# Binder variants against a nuclear transport factor 2 family protein

The target was a nuclear transport factor 2 family protein from Actinomycetes.

Target sequence: MLKAFEAGDADAVLARLTDDATWWVAGDLPISGDHDKAGISQMVTGIAAMAAGPIKFTPVGFTAEGDRVSVETESEADLKNGKHYSNKYHLVFEFEGDRISRIREYTDTKRVHEIMFA

Starting binder sequence: SEERRRLERMSFEEAARYLREQGARPISDPGPRIAGYRVQLFFLPRENQYYALVEIPRDLTPEEARRAEFAVFVEVATRGPMALVVLLRR

The two are predicted to dock like this:
Amino acid sequence: MLKAFEAGDADAVLARLTDDATWWVAGDLPISGDHDKAGISQMVTGIAAMAAGPIKFTPVGFTAEGDRVSVETESEADLKNGKHYSNKYHLVFEFEGDRISRIREYTDTKRVHEIMFA
Amino acid sequence: SEERRRLERMSFEEAARYLREQGARPISDPGPRIAGYRVQLFFLPRENQYYALVEIPRDLTPEEARRAEFAVFVEVATRGPMALVVLLRR
């Protein structure tokens, strides 16, 4: 999943999802709230469009219970606006079989706002 | 930014005129309509900042506004710069 996201490969990301999958982002950013698969594709495309160089995700830790996996990860990238972006995430994945049905994303929204939307 | 807050209080045409008065250069393409909205891009040299002014025909709910802002941001960034998106009434 994260490798497809790093590559900006929306098709690869969507292939991992159930048909009715949702991705929720915390806060009040332009990207915040619930996204269906079309919105998820837009998110992957947007991240790729902002990057001026490679995007790196570094998994930090995992916790799993049943069909739920929580992932701590860090990311960083240089952006086209000349700024360097780095952040920490907690992603909660819920599975139906081999596919992801829900993703909930928690992160430092102040940093996203300051670097991307301010 | 202070300029963004100032622009948010204006109509679309007032904001475009204001930016030109401040020395901003209008930028053609990518595209006159983005996500169904009329969009004008500007570059303001003194701030080294791109602005995407978006004309909304009616008030949007907060959720609609966030979605519109993100959609325009992504489309502009896909073939051009990262721009601050400002939603403005006619």
């Amino acid at each position: 999943m994260l490798k497809a996201f790093e590559a900006g490969d929306a098709d690869a990301v969507l292939a991992r999802l159930t048909d009715d999958a949702t991705w929720w982002v915390a806060g009040d950013l332009p990207i915040s709230g619930d996204h269906d698969k079309a919105g998820i594709s837009q998110m992957v495309t947007g991240i790729a469009a902002m990057a001026a160089g490679p995007i790196k995700f570094t998994p930090v830790g995992f916790t799993a219970e049943g069909d739920r996996v929580s992932v701590e990860t860090e990311s960083e990238a240089d952006l086209k606006n000349g700024k360097h972006y780095s952040n920490k995430y907690h992603l909660v994945f819920e599975f139906e079989g081999d596919r992801i049905s829900r993703i909930r994303e928690y992160t430092d929204t102040k940093r996203v706002h300051e670097i991307m939307f301010a | 930014s202070e300029e963004r807050r100032r622009l948010e209080r204006m109509s679309f045409e007032e904001a475009a005129r204001y930016l030109r008065e401040q020395g901003a250069r209008p930028i053609s393409d990518p595209g006159p309509r983005i996500a169904g909205y009329r969009v004008q891009l500007f570059f303001l040299p003194r701030e080294n900042q791109y602005y995407a002014l978006v004309e909304i025909p009616r008030d949007l709910t907060p959720e609609e506004a966030r979605r519109a802002e993100f959609a325009v941001f992504v489309e502009v960034a896909t073939r051009g710069p990262m721009a601050l998106v400002v939603l403005l009434r006619r």

All structures and binding effects described here were computed rather than measured.

## The binder's Met82 loop and helix 3

In round 1, Met82Leu made the binder less sticky toward the target in the prediction, so the starting design remained the baseline. Binder Met82, in a loop, had packed against target Met50, Leu79, Lys80 and Asn81. The leucine variant could not be placed reliably on the target. A flexible, unbranched side chain may suit this site better than a branched one.

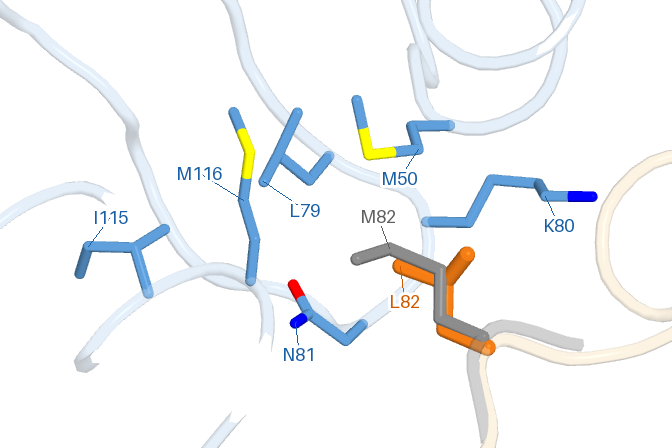
Met82Leu near target Met50, Leu79, Lys80 and Asn81, with the old side chain gray, the new one orange and target residues blue. Only one of the repeated predictions is pictured each time, with dashes for its possible hydrogen bonds; the discussion ignores those that don't recur across predictions.

In the Arg66Ala variant of round 2, predicted binding was far weaker than in the baseline. Binder Arg66, in helix 3, had rested against Asp28, Leu29 and Pro30 in a target loop, and no dependable binding geometry emerged without it. Alanine probably lacked the reach to cover that loop, and it offered no positive charge to complement the aspartate.

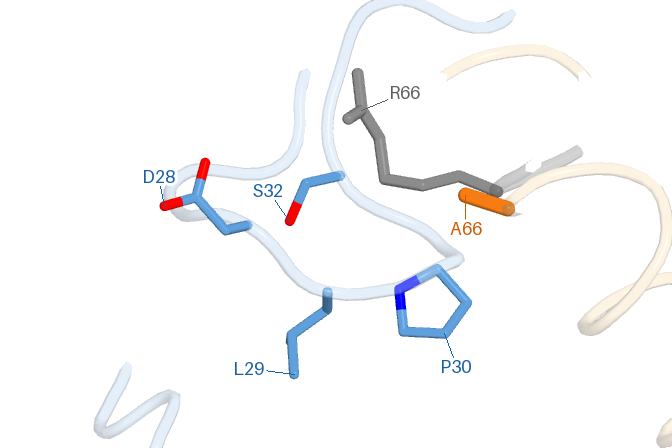
Arg66Ala beside target Asp28, Leu29, Pro30 and Ser32.

Round 3 tested Ala71His/Val74Tyr; predicted binding was preserved. In helix 3, binder Ala71 had only grazed target Gln42, whereas His71 formed a backbone hydrogen bond with it. Binder Tyr74 kept valine's contacts with target Gln42 and Gly46 and also reached Ile31, Met43 and Ile47. Binder Phe70 and Ala77 gained packing too, but Arg66 lost target Asp28 and Leu29, which may have offset the gains. Neither edit was kept.

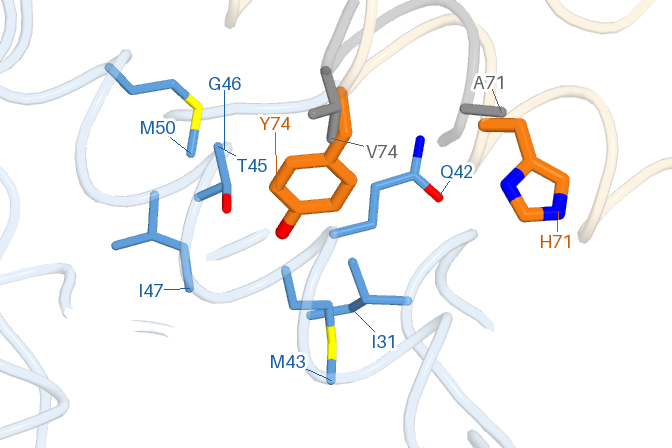
Ala71His/Val74Tyr with target Ile31, Gln42, Met43, Gly46 and Ile47.

In round 4, Arg66Phe/Arg67Ser sharply reduced predicted binding. In the baseline, binder Arg66 lay along target Asp28 to Pro30, and binder Arg67 donated a hydrogen bond to the backbone of target Asp34. Replacing both long, positively charged side chains left the complex poorly defined, and the loss could not be divided between the edits.

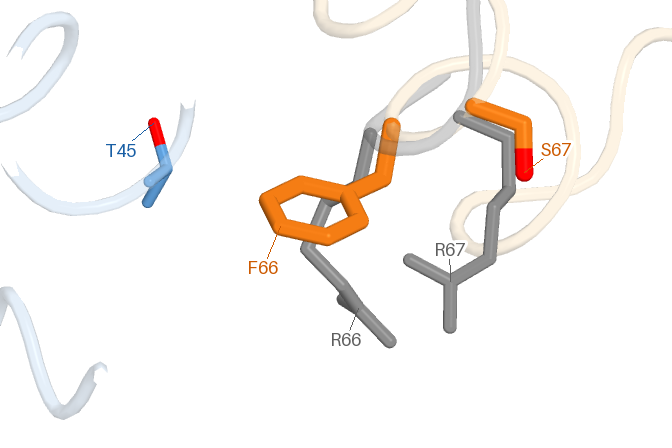
Arg66Phe/Arg67Ser with target Thr45, the old binder laid onto the new pose.

For Val74Ile/Met82Val in round 5, computed binding was lower. Binder Val74 had touched target Gln42 and Gly46, and binder Met82 had reached target Met50 and Leu79 to Asn81, but the variant's contacts were too uncertain to read. The result fitted a preference for methionine at position 82, although the larger side chain at position 74 may have contributed.

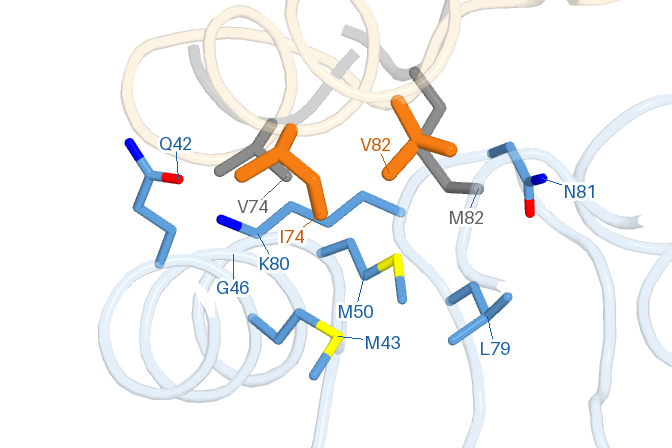
Val74Ile/Met82Val with target Gln42, Gly46, Met50, Leu79, Lys80 and Asn81.

In round 6, Val74Gln left the modelled binder about as sticky as before, and it was not carried forward. Glutamine retained the contact with target Gly46 but not Gln42. Binder Phe70 also lost target Gln42, and binder Arg66 lost target Leu29. Position 74 thus appeared to tolerate a polar side chain, although this amide found no hydrogen-bonding partner on the target.

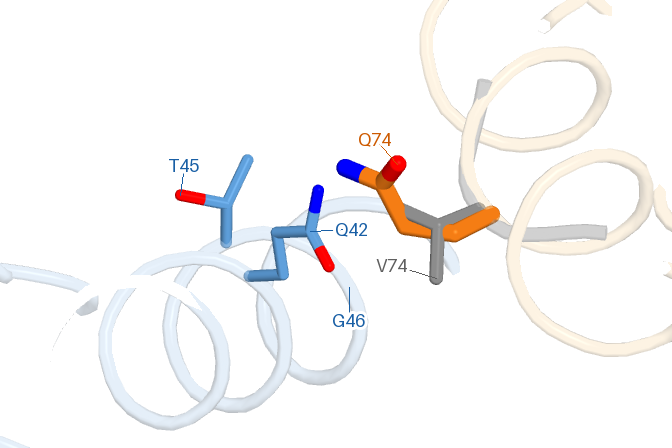
Val74Gln beside target Gln42, Thr45 and Gly46.

## The aromatic face of helix 3

In the Phe73Met/Arg79Gln variant of round 7, predicted binding was about as strong as in the baseline, which stayed in place. Binder Met73 packed against target Met50 and Phe117, as phenylalanine had, while neither residue at binder position 79 made a lasting contact. Elsewhere, packing was gained at target Ala49 and Met116 and reduced at Asp28, Leu29 and Gln42.

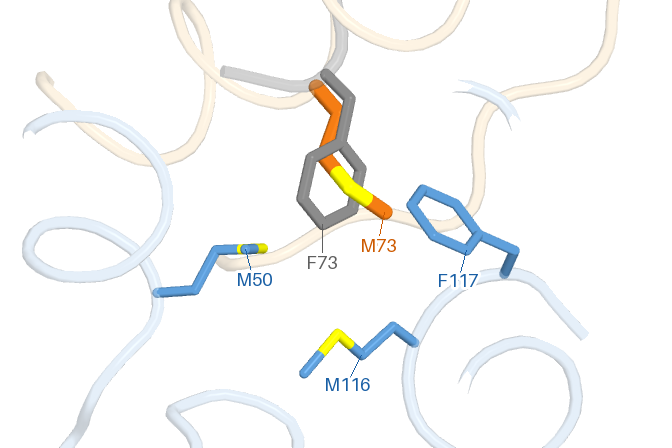
Phe73Met, from the double edit, with target Met50, Met116 and Phe117.

Round 8 tested Phe73Met alone; predicted binding was again preserved, and the edit was not kept. Methionine still met target Met50 and Phe117, suggesting that a long hydrophobic side chain could stand in for the ring. New hydrogen bonds, from binder Arg66 to the backbone of target Leu29 and from binder Arg67 to target His35, brought no net benefit.

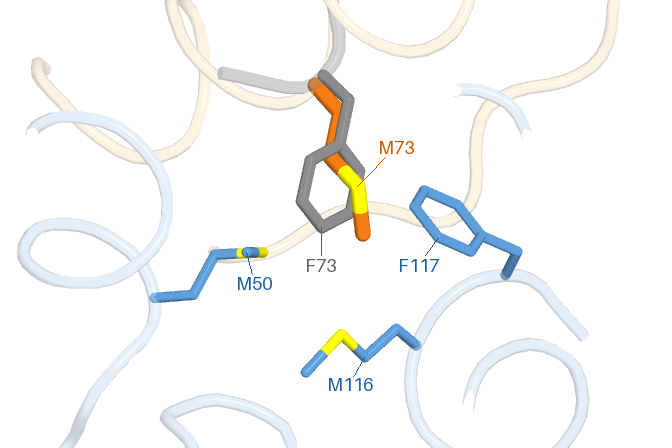
Phe73Met with target Met50, Met116 and Phe117.

In round 9, Phe70Trp/Ala71Gly greatly boosted predicted binding, and both edits entered the baseline. Binder Trp70 kept phenylalanine's contacts with target Pro30, Ile31 and Met43, and exchanged Gln42 for Phe117. Binder Gly71, like alanine before it, only brushed target Gln42. The larger indole ring plausibly spanned this hydrophobic patch more fully, but this round alone did not separate the two edits.

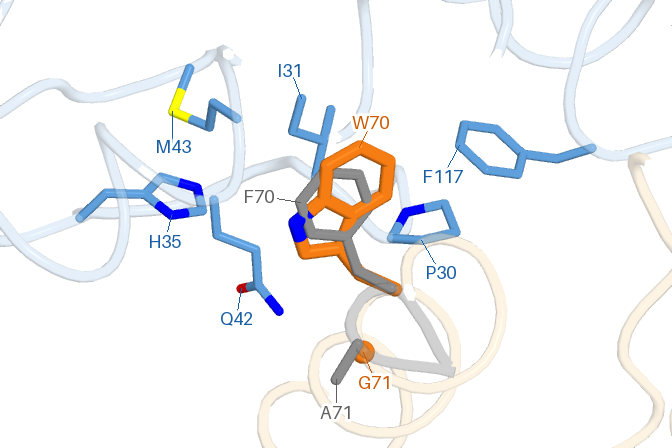
Phe70Trp/Ala71Gly among target Pro30, Ile31, Gln42, Met43 and Phe117.

For Trp70Phe in round 10, computed binding was far lower. Binder Trp70 had bridged target Pro30, Ile31, Met43 and Phe117, and with phenylalanine restored the binder had no well-supported position on the target. Because binder Gly71 was still present, this reversal showed that glycine alone could not account for the previous gain. Tryptophan was retained.

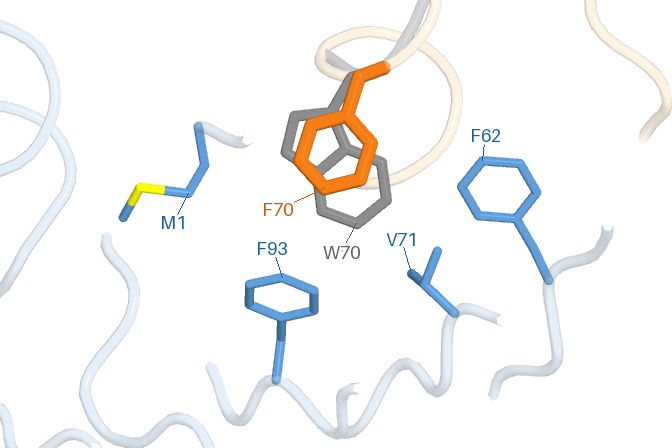
Trp70Phe with target Met1, Phe62, Val71 and Phe93, the old binder laid onto the new pose.

## Helix 1, the Met82 loop and the middle of helix 3

In round 11, Arg4Tyr/Met82Leu was predicted to make the binder far less sticky. Binder Arg4, in helix 1, had donated a hydrogen bond to the backbone of target Phe117, while binder Met82 lay against target Met50 and Leu79 to Asn81. The new contacts could not be assigned with confidence. Met82Leu had already been unfavorable in the starting design, so the tyrosine's share of the loss was unclear.

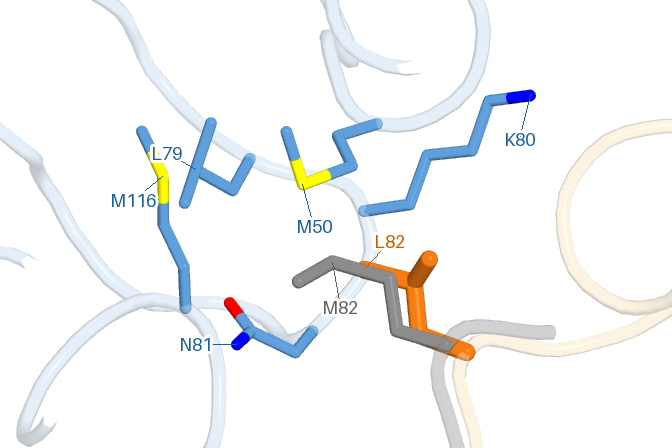
Met82Leu, from the double edit, with target Met50, Leu79, Lys80, Asn81 and Met116.

In the Phe73Val variant of round 12, modelled binding was far weaker than in the baseline. Binder Phe73 had packed against target Met50 and Phe117, and the valine variant yielded no trustworthy complex. Since methionine had been tolerated here, hydrophobicity alone seemed insufficient, and the short, branched valine probably could not reach the same partners.

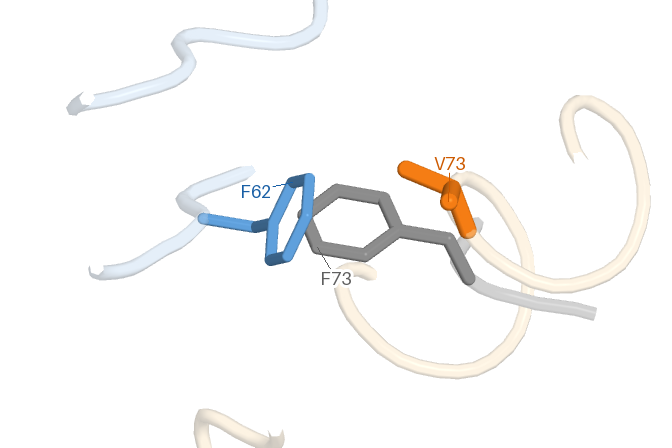
Phe73Val with target Phe62, the old binder laid onto the new pose.

Round 13 tested Val74Asn; predicted binding was enhanced, and the edit joined the baseline. Binder Val74 had rested on target Gly46, whereas asparagine formed a hydrogen bond to the backbone of target Gln42. Binder Phe73 and Ala77 gained packing against target Met116 and Met50, respectively, although binder Arg67 lost a hydrogen bond to the backbone of target Ser32. Asparagine may have positioned its amide better than the longer glutamine, though the two were tested in different baselines.

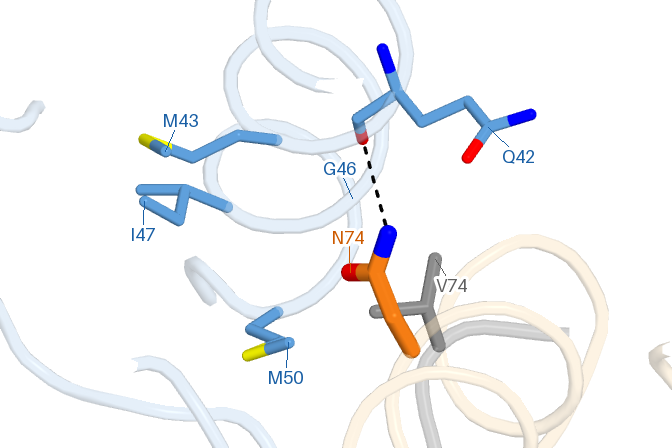
Val74Asn beside target Gln42, Met43, Gly46, Ile47 and Met50.

In round 14, Arg4Val/Gly80Asn strongly reduced predicted binding. Binder Arg4 had bonded to the backbone of target Phe117, and the backbone of binder Gly80 to target Lys80. The variant's placement was uncertain. Valine cannot donate a side-chain hydrogen bond, and replacing a loop glycine can restrict the backbone, so either edit or both could have been responsible.

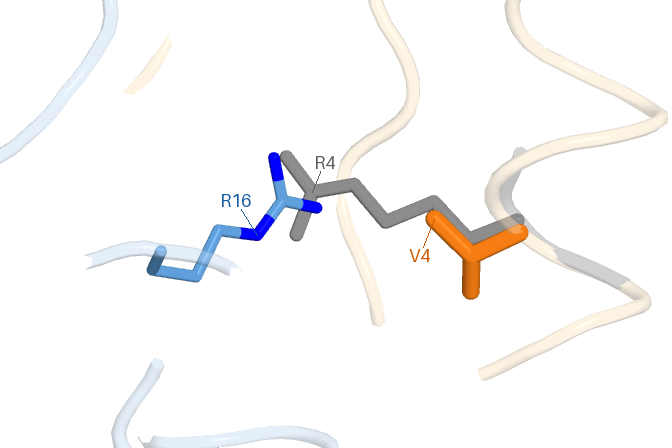
Arg4Val with target Arg16, the old binder laid onto the new pose.

For Phe73Ala in round 15, expected binding was far lower. Binder Phe73 by then contacted target Met50, Met116 and Phe117, and trimming it to a methyl group left no reliable model of the complex. As with valine, the likely cause was a side chain too short to fill the space among these hydrophobic residues.

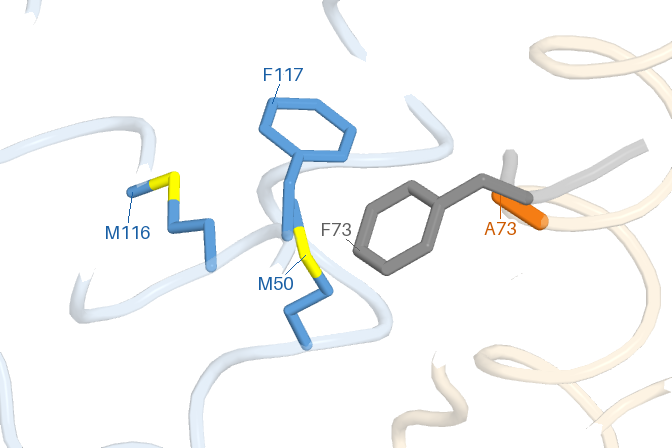
Phe73Ala with target Met50, Met116 and Phe117.

In round 16, Arg4Lys made the binder stickier in the prediction and was carried into the baseline. Lysine preserved both the positive charge and the hydrogen bond to the backbone of target Phe117. Binder Leu84, in strand 3, gained packing against that same residue, while binder Met82 lost target Met116. The more compact lysine may have let the target's C-terminal end settle closer, but these small shifts did not clearly explain the gain.

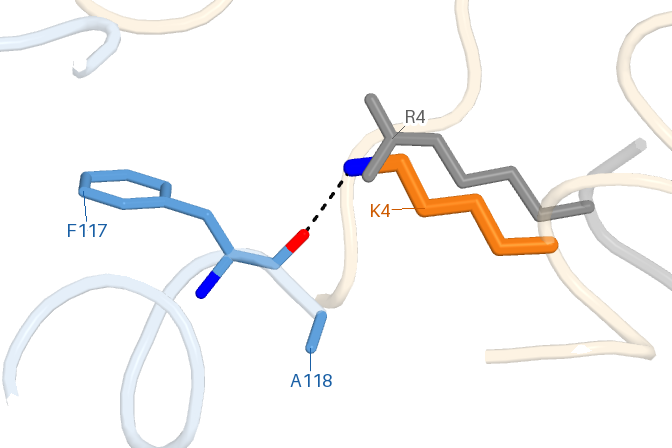
Arg4Lys beside target Phe117 and Ala118.

In the Phe73Asn variant of round 17, predicted binding was weaker than in the baseline, which was retained. Asparagine made only glancing contact with target Met50, Met116 and Phe117, where phenylalanine had packed. Binder Trp70 also lost target Met43, and binder Ala77 shifted from target Met50 to Ala49. New packing by binder Arg66 and Met82 did not compensate. A small polar amide was probably a poor match for this nonpolar surface.

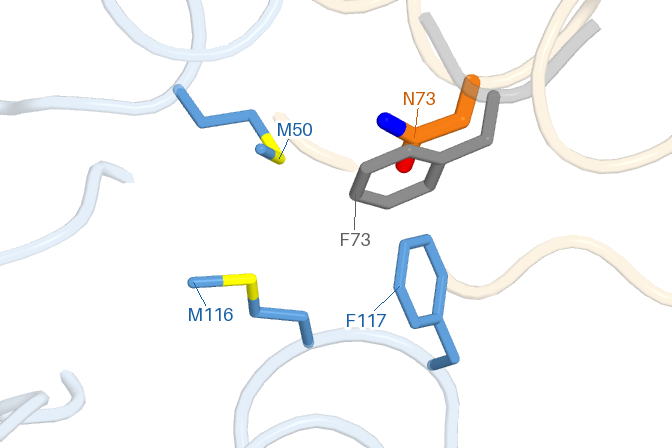
Phe73Asn with target Met50, Met116 and Phe117.

## The interface as a whole

The best design carried Arg4Lys/Phe70Trp/Ala71Gly/Val74Asn. It was predicted to bind far better than the starting design, with a confidently modelled interface.

Final binder sequence: SEEKRRLERMSFEEAARYLREQGARPISDPGPRIAGYRVQLFFLPRENQYYALVEIPRDLTPEEARRAEWGVFNEVATRGPMALVVLLRR

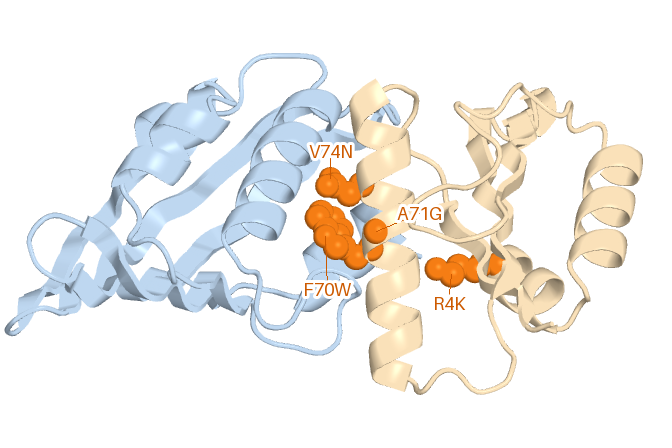
The final complex, with the target pale blue, the binder pale orange and the side chains that differ from the start as orange spheres.

The predictions favored large hydrophobic side chains on helix 3. Binder position 70 did best with tryptophan, which spanned target Pro30, Ile31, Met43 and Phe117. Binder position 73 called for nonpolar bulk against target Met50, Met116 and Phe117; phenylalanine supplied it, and methionine did about as well in the starting design. In the following loop, binder Met82 was preferred to leucine against target Met50 and Leu79 to Asn81.

Around this core, the predictions favored hydrogen bonds to the target's backbone: lysine over arginine at binder position 4, reaching target Phe117, and asparagine at binder position 74, reaching target Gln42. They also favored keeping binder Arg66 against target Asp28. Further contacts were present but never tested singly. Binder Arg67 bonded to the backbone of target Asp34, the backbones of binder Ala77 and Gly80 bonded to target Lys80, binder Glu69 lay against target Pro30, and binder Leu84 against target Phe117 and Ala118. Whether binder Gly71 helped remained unresolved.

On these predictions, a binder should avoid short or polar side chains at position 73, phenylalanine in place of tryptophan at 70, truncation at 66 and branched replacements at 82. Added contacts alone did not ensure a gain, and the favored combination was a well-filled hydrophobic patch bordered by hydrogen-bond donors of suitable length.